# Heavy- and light-chain substitutions against a receiver domain with an acidic, greasy face

The target is a response regulator receiver protein from Chthoniobacter, and the binder is an antibody Fv. Receiver domains act as switches in bacterial two-component signalling. The chemical problem is that the site is mixed: a cluster of acidic side chains sits beside a greasy helix face, with a basic stretch at one edge. A binder has to answer charge, grease and polar groups within one footprint.

Everything here, structures and outcomes alike, is computed by a structure prediction model; no assay has measured any of it.

Target sequence: MHGLKIAVVDDDDLIREVICETVRQSLAGAIVADYVSARQVFHEVETGTVDLLITNCHMPDMDGPTLVRSLRKQKHALPIIMISGSDDARRLGEEAGIDRFVAKHLIHPDLEDSLHALLEKPRAVAH

Starting heavy and light chains: VH: QVQLQQPGAELVRPGASVKLSCKASGYKASVGVNNWFKQRPDQGLEWIGRILIYIDKTHYNQKFKDKAILTVDRSSSTAYMQLSSLTSEDSAVYYCTRIVFIKGSDHYMTYWGQGTSVTVSS VL: DVVMTQTPLSLPVSLGDQASISCRSSQTLLYDNGNMNFHWYLQKPGQSPKLLIYKVSTRASGVPDRFSGSGSGTDFTLKISRVEAEDLGVYFCSQTSHPVRTFGGGTKLEIK

Predicted structure:
Amino acid sequence: MHGLKIAVVDDDDLIREVICETVRQSLAGAIVADYVSARQVFHEVETGTVDLLITNCHMPDMDGPTLVRSLRKQKHALPIIMISGSDDARRLGEEAGIDRFVAKHLIHPDLEDSLHALLEKPRAVAH
Amino acid sequence: QVQLQQPGAELVRPGASVKLSCKASGYKASVGVNNWFKQRPDQGLEWIGRILIYIDKTHYNQKFKDKAILTVDRSSSTAYMQLSSLTSEDSAVYYCTRIVFIKGSDHYMTYWGQGTSVTVSS
Amino acid sequence: DVVMTQTPLSLPVSLGDQASISCRSSQTLLYDNGNMNFHWYLQKPGQSPKLLIYKVSTRASGVPDRFSGSGSGTDFTLKISRVEAEDLGVYFCSQTSHPVRTFGGGTKLEIK
Repeated sequence: MHGLKIAVVDDDDLIREVICETVRQSLAGAIVADYVSARQVFHEVETGTVDLLITNCHMPDMDGPTLVRSLRKQKHALPIIMISGSDDARRLGEEAGIDRFVAKHLIHPDLEDSLHALLEKPRAVAH
Repeated sequence: QVQLQQPGAELVRPGASVKLSCKASGYKASVGVNNWFKQRPDQGLEWIGRILIYIDKTHYNQKFKDKAILTVDRSSSTAYMQLSSLTSEDSAVYYCTRIVFIKGSDHYMTYWGQGTSVTVSS
Repeated sequence: DVVMTQTPLSLPVSLGDQASISCRSSQTLLYDNGNMNFHWYLQKPGQSPKLLIYKVSTRASGVPDRFSGSGSGTDFTLKISRVEAEDLGVYFCSQTSHPVRTFGGGTKLEIK
């Protein structure tokens, strides 16, 4: 059984590192793949290899809500967490079809809690 | 408001080590990043590295990987940088910074300490 | 490492003049998504650096609109439309698009 693949997209290198390391600490054995652009991650989700997406809201070129709407229009049901500090981001994300919103100033503990809530069943086999 | 307190000056001998402190106050506990910088009058600012506060994950400029060790004490909200094997090239002002995420903004805020002047002299 | 080169090293001005400072990076700072993590700082005498402009053109909180930033790829410019006494000090460019954060050598803005 391979580990969960978590995709993280944020155009800021430092913010993306904080998110990725928080995921790695929270989900032992997860494969964390990071991206600077929404277009890159859109193609990765299309292959069906991504188990959970974490996205920013406001990004150059393609923003998070547009990414989420595009994935949902293509019938991708994967869990999506939006992480943003913007006042309008919760509304924009929820309208686009995210499963959870996390405020950037509350990544700890809200990101960890959201990961566990959305990945409700461990992949461990009963022993 | 976030404030970072650093000692004003340290005088040390060549070959010794020094541990510089950076105490943060005026914020609630959250995910954050402390960066450290070296400033010499003739060479501008250099990034030494960063430490992710809750995770204790470090990332160093390769130039400083054998010179600096970054740690944090969460209970006192204090970040530390230990500099080892000091030479005259280590005489500089050392700044710490704290990056925090602010409610209502998609960009982080960076707060600077006042700097610690390290002088390496026999 | 990305080398950041500022010109001029010293910029003497009269109060009320326009000032222009250039910064060039040795590698492109442009991401595929059009974002550039390029910033300007001002360091006044005896003080730590303060963020002035981030992501090329966005003024930090409390920065007057006489400051403007522009540029793309490798070439960036800071302009001050009317220099005031409080604007004097050393200006640094910086990049955070690459793993090792780097700074320009500084431009001293001073009165003639």

Residues are numbered sequentially along each chain, not by an antibody scheme. On the target, the acidic cluster includes Asp11, Asp12, Asp13, Glu17 and Glu21, the greasy surface includes Leu14, Ile15 and Val18, and the basic edge includes Lys104, His105 and His108. In the starting model, the heavy chain covers the helix and the basic edge, while the light chain sits over the aspartates and the loop around Val36.

Each round tests one substitution on the incumbent, the best design so far.

## Round 1: light-chain Asn35Thr

Asn35 is in CDR-L1. In the starting model it hydrogen-bonds to target Asp11 and rests against Asp11 and Pro60. The substitution is Asn35Thr.

Provided Asn35Thr is present, the binder's hold on the target is predicted to tighten, so it becomes the incumbent. Thr35 keeps contact with Asp11 but loses the hydrogen bond and the Pro60 contact. Light-chain Tyr31 now touches target Val36, while heavy-chain Val31 lets go of Val18. The contact list looks thinner at this position, so it doesn't explain the gain.

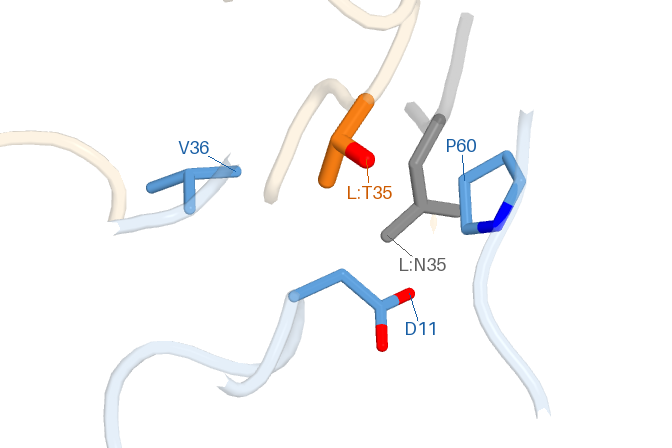
Close-up of light-chain Asn35Thr, old side chain gray and new one orange, with target Asp11, Val36 and Pro60 in blue. Here and below, any dashes link polar atoms that lie close in one sampled model; some don't hold up in repeat predictions, and the text doesn't count them.

## Round 2: light-chain Asn37Lys

Asn37, also in CDR-L1, sits at the edge of the acidic cluster and makes only slight contact with target Asp11, Asp12 and Asp13. The substitution is Asn37Lys.

It is Asn37Lys that is being evaluated, and the result is predicted to be a looser binder than the incumbent, which stays as it was. Lys37 does form a salt bridge with Asp13. Elsewhere, though, light-chain Tyr31 loses Val36, Thr35 loses Asp11, and Lys55 loses its salt bridge with Asp12. A likely reason is that the new positive charge competes with Lys55 for the same acidic cluster.

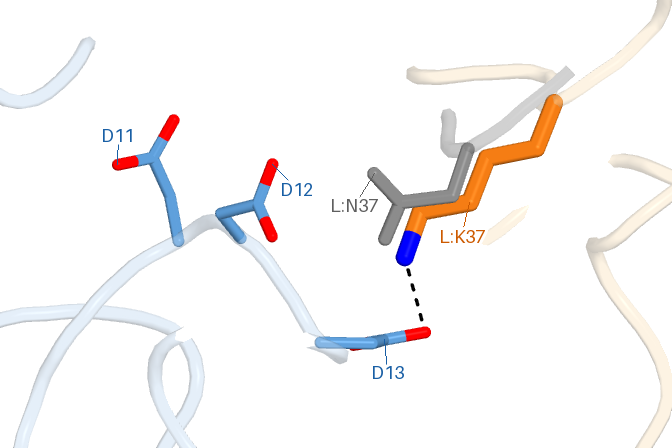
Close-up of light-chain Asn37Lys with target Asp11, Asp12 and Asp13.

## Round 3: heavy-chain Leu52Asp

Leu52 is in CDR-H2, over the target helix, where it packs against Val18 and Glu21. The substitution is Leu52Asp.

Swapped into the incumbent, Leu52Asp is predicted to impair binding to the target, and it is not carried forward. Asp52 keeps only a faint contact with Val18. The probable cause is polarity and charge: aspartate can't replace leucine's greasy contact, and it brings a negative charge close to Glu21.

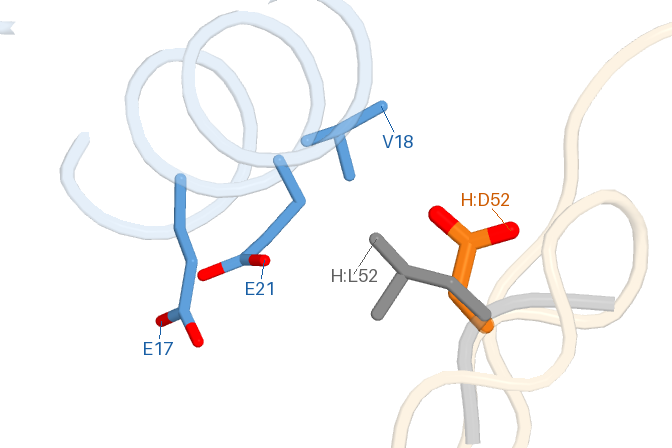
Close-up of heavy-chain Leu52Asp with target Glu17, Val18 and Glu21.

## Round 4: heavy-chain Leu52Ile

This is the same position with a different replacement. Leu52 is still packed against target Val18 and Glu21, and the substitution is Leu52Ile.

The predicted interface for Leu52Ile is likely better than that of the incumbent, so Ile52 is carried forward. It packs against the same two residues, Val18 and Glu21. Away from the site, heavy-chain Asp106 gains a hydrogen bond to target Ser86. Isoleucine is as greasy as leucine but differently branched, so a better fit of shape is possible, though the contacts alone don't show it.

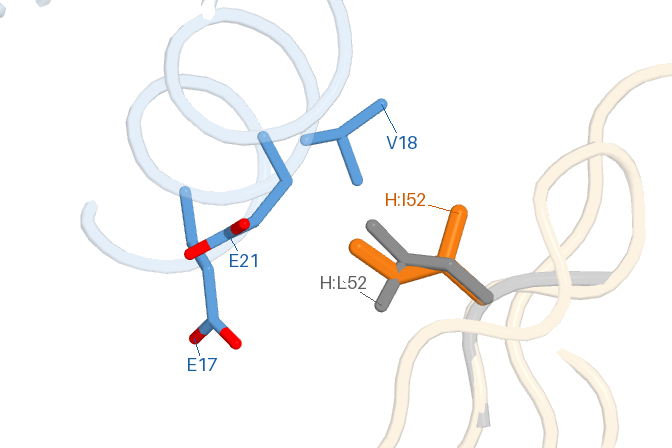
Close-up of heavy-chain Leu52Ile with target Glu17, Val18 and Glu21.

## Round 5: heavy-chain Ile99Val

Ile99 is in CDR-H3 and packs against target Leu14. The substitution is Ile99Val, which trims the side chain by one carbon.

Provided Ile99Val is present, the binder's hold on the target is predicted to stay about the same, and the incumbent remains. Val99 still packs against Leu14, although the Asp106 hydrogen bond to Ser86 disappears. Valine is probably still large and greasy enough to cover Leu14.

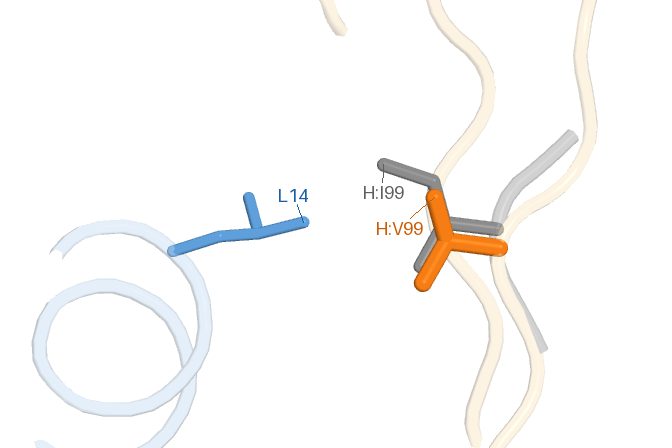
Close-up of heavy-chain Ile99Val with target Leu14.

## Round 6: heavy-chain Val31Thr

Val31, in CDR-H1, packs against target His108 at the basic edge. The substitution is Val31Thr, a swap of similar size that adds a hydroxyl.

It is Val31Thr that is being evaluated, and the result is predicted to bind about as tightly as the incumbent, which stays. Thr31 hydrogen-bonds to the backbone of His108 in place of the greasy contact, and the hydrogen bond from Asp106 to Ser86 is again absent. The likely reading is an even trade, one polar contact for one nonpolar one.

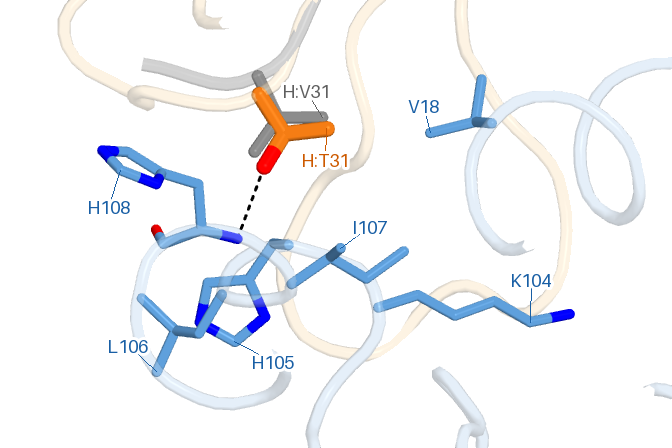
Close-up of heavy-chain Val31Thr with target Val18, Lys104, His105, Leu106, Ile107 and His108.

## Round 7: heavy-chain Tyr54His

Tyr54 is in CDR-H2, hydrogen-bonding to target Thr22 and packing against both Thr22 and His108. The substitution is Tyr54His.

Swapped into the incumbent, Tyr54His is predicted to boost binding to the target, and it becomes part of the new incumbent. His54 keeps the hydrogen bond to Thr22 and the packing on His108, but no longer packs on Thr22. The Asp106 hydrogen bond to Ser86 is lost too. Histidine is a smaller aromatic that can still do both main jobs, but why it should do better than tyrosine isn't visible in the contacts.

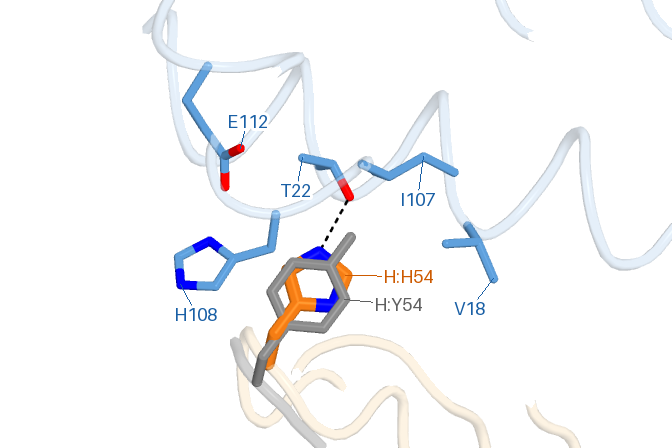
Close-up of heavy-chain Tyr54His with target Val18, Thr22, Ile107, His108 and Glu112.

## Round 8: heavy-chain Ser30Asn

Ser30, in CDR-H1, uses its side chain to hydrogen-bond to the backbone of target His108. The substitution is Ser30Asn.

The predicted interface for Ser30Asn is likely about equal to that of the incumbent, which is kept. Asn30 loses the hydrogen bond and only grazes His108. That suggests this hydrogen bond contributes little on its own.

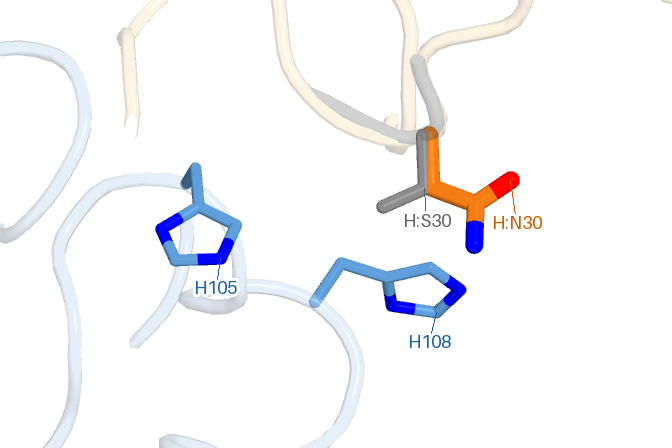
Close-up of heavy-chain Ser30Asn with target His105 and His108.

## Round 9: heavy-chain Lys103Pro

Lys103 is in CDR-H3 and packs against target His105. The substitution is Lys103Pro, which removes a positive charge.

Provided Lys103Pro is present, the predicted hold on the target is about unchanged, and Lys103 stays in the incumbent. Pro103 also packs against His105, and light-chain Thr35 picks up contact with Asp11. The lysine's charge is probably not doing much here, since it has a basic edge for a neighbor.

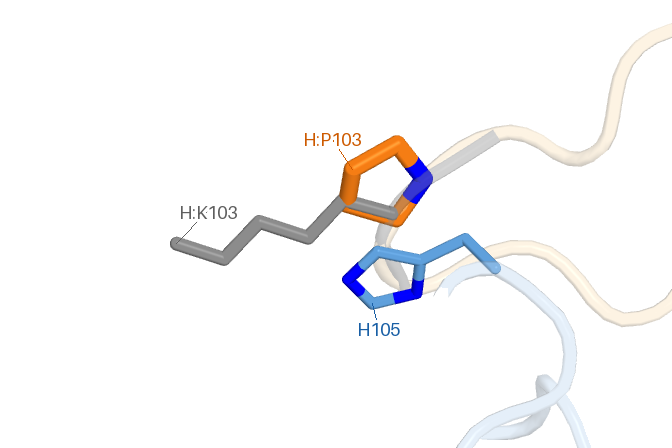
Close-up of heavy-chain Lys103Pro with target His105.

## Round 10: heavy-chain Asp106Glu

Asp106, in CDR-H3, packs against target Ser86 in the incumbent. The substitution is Asp106Glu, which keeps the charge and lengthens the side chain.

It is Asp106Glu that is being evaluated, and the result is predicted to be about as tight a binder as the incumbent, which is retained. Glu106 has no lasting contact with the target, while light-chain Thr35 again touches Asp11. The Ser86 contact therefore seems to carry little weight.

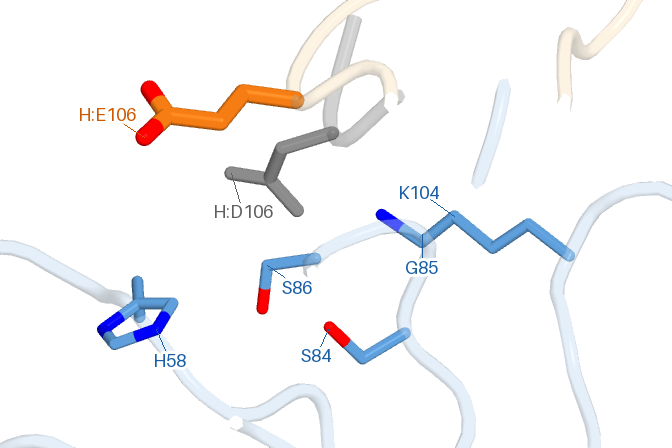
Close-up of heavy-chain Asp106Glu with target His58, Ser84, Gly85, Ser86 and Lys104.

## Round 11: heavy-chain Ile99Val, with His54 in place

Ile99 still packs against target Leu14. The substitution is Ile99Val once more, now in a background that carries His54.

Swapped into this incumbent, Ile99Val is not predicted to alter binding noticeably, and Ile99 stays. Val99 keeps the Leu14 contact, and light-chain Thr35 gains one with Asp11. As before, either greasy side chain seems to be enough.

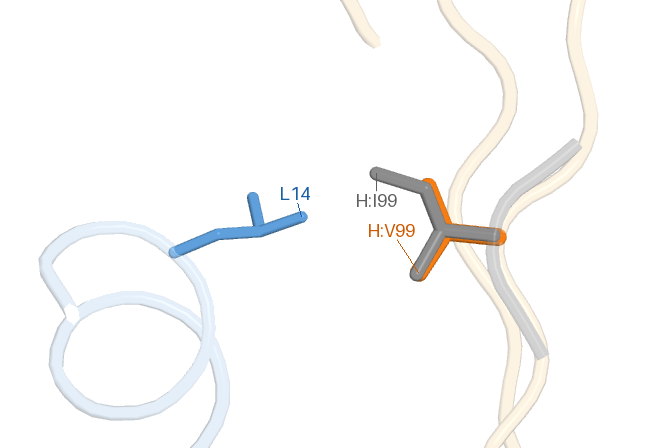
Close-up of heavy-chain Ile99Val with target Leu14.

## Round 12: heavy-chain His54Thr

His54 hydrogen-bonds to target Thr22 and packs against His108. The substitution is His54Thr, which removes the aromatic ring.

The predicted interface for His54Thr is likely far worse than that of the incumbent, so His54 stays. Thr54 still packs against His108 but loses the hydrogen bond to Thr22. Neighboring heavy-chain Ile55 gains a hydrogen bond from its backbone to Gln25, which evidently doesn't compensate. Threonine is probably too small, and lacks the ring, to fill this spot as tyrosine or histidine does.

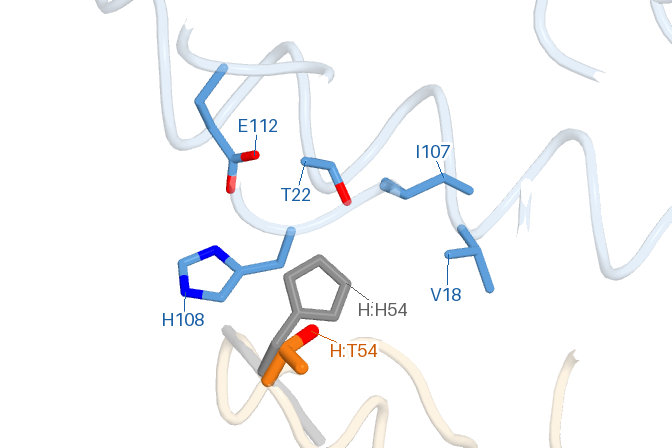
Close-up of heavy-chain His54Thr with target Val18, Thr22, Ile107, His108 and Glu112.

## Round 13: light-chain Asp32Gly

Asp32, in CDR-L1, hydrogen-bonds to target Ser37. The substitution is Asp32Gly, which removes the side chain altogether.

Provided Asp32Gly is present, the binder is predicted to hold the target about as well as before, and the incumbent is unchanged. Gly32 makes no stable contact, and heavy-chain Val33 loses its packing on Leu14. The Ser37 hydrogen bond looks dispensable in this model.

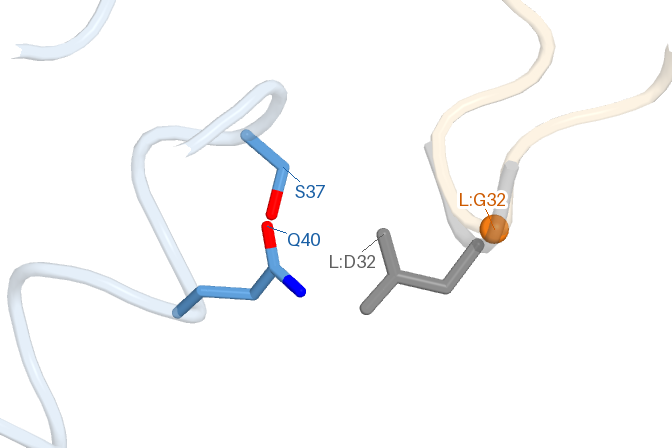
Close-up of light-chain Asp32Gly with target Ser37 and Gln40.

## Round 14: light-chain Thr96Ser

Thr96, in CDR-L3, hydrogen-bonds to target Asp13. The substitution is Thr96Ser, which keeps the hydroxyl and drops a methyl.

It is Thr96Ser that is being evaluated, and the result is predicted to be about as tight a binder as the incumbent, which stands. Ser96 has only a marginal contact with Asp13, so that hydrogen bond probably adds little.

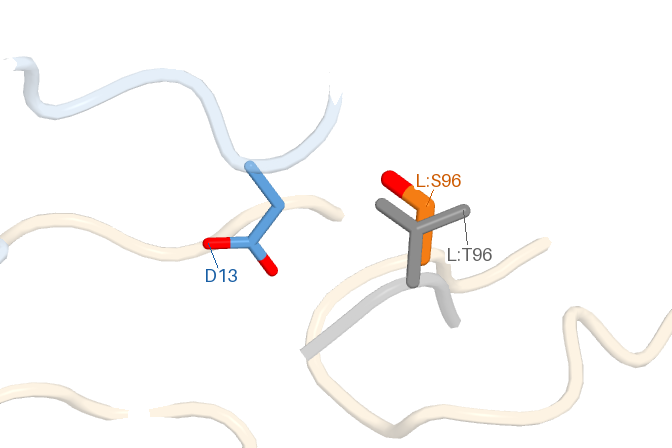
Close-up of light-chain Thr96Ser with target Asp13.

## The final design

The overall best is the incumbent from round 7, carrying light-chain Asn35Thr, heavy-chain Leu52Ile and heavy-chain Tyr54His. It is predicted to bind far better than the starting design, and the model is confident of its interface.

Final heavy and light chains: VH: QVQLQQPGAELVRPGASVKLSCKASGYKASVGVNNWFKQRPDQGLEWIGRIIIHIDKTHYNQKFKDKAILTVDRSSSTAYMQLSSLTSEDSAVYYCTRIVFIKGSDHYMTYWGQGTSVTVSS VL: DVVMTQTPLSLPVSLGDQASISCRSSQTLLYDNGTMNFHWYLQKPGQSPKLLIYKVSTRASGVPDRFSGSGSGTDFTLKISRVEAEDLGVYFCSQTSHPVRTFGGGTKLEIK

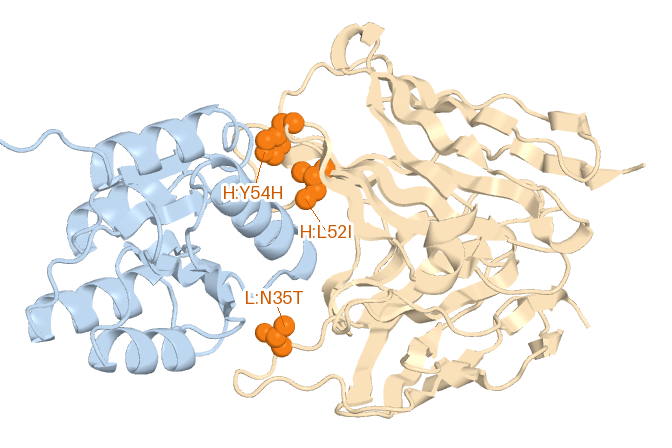
The whole final complex, with the target in pale blue, the binder in pale orange, and the side chains that differ from the start as orange spheres.

## What this target wants from a binder

The predictions favor a greasy, branched side chain at heavy-chain 52, over target Val18 and Glu21. Isoleucine ranks above leucine, and an acidic residue there is best avoided.

Heavy-chain 54 is the most sensitive position tested. The predictions favor an aromatic residue that can hydrogen-bond to Thr22 and pack on His108, with histidine ahead of tyrosine and threonine far behind histidine.

On the light chain, threonine is favored over asparagine at 35, for reasons the contacts leave open. Lysine at 37 is disfavored: near an acidic cluster, more positive charge isn't automatically better, especially where Lys55 already pairs with the aspartates.

Heavy-chain 99 needs something greasy against Leu14, and isoleucine and valine appear interchangeable. The single swaps tried at heavy-chain 30, 31, 103 and 106, and at light-chain 32 and 96, make little predicted difference. Those positions look tolerant, but only to the replacements tested: heavy-chain 106, for instance, has only been tried with acidic residues.

The broader lesson is that counting contacts is a poor guide here. Several hydrogen bonds vanish at little predicted cost, while losing the right side chain at heavy-chain 52 or 54 is predicted to hurt.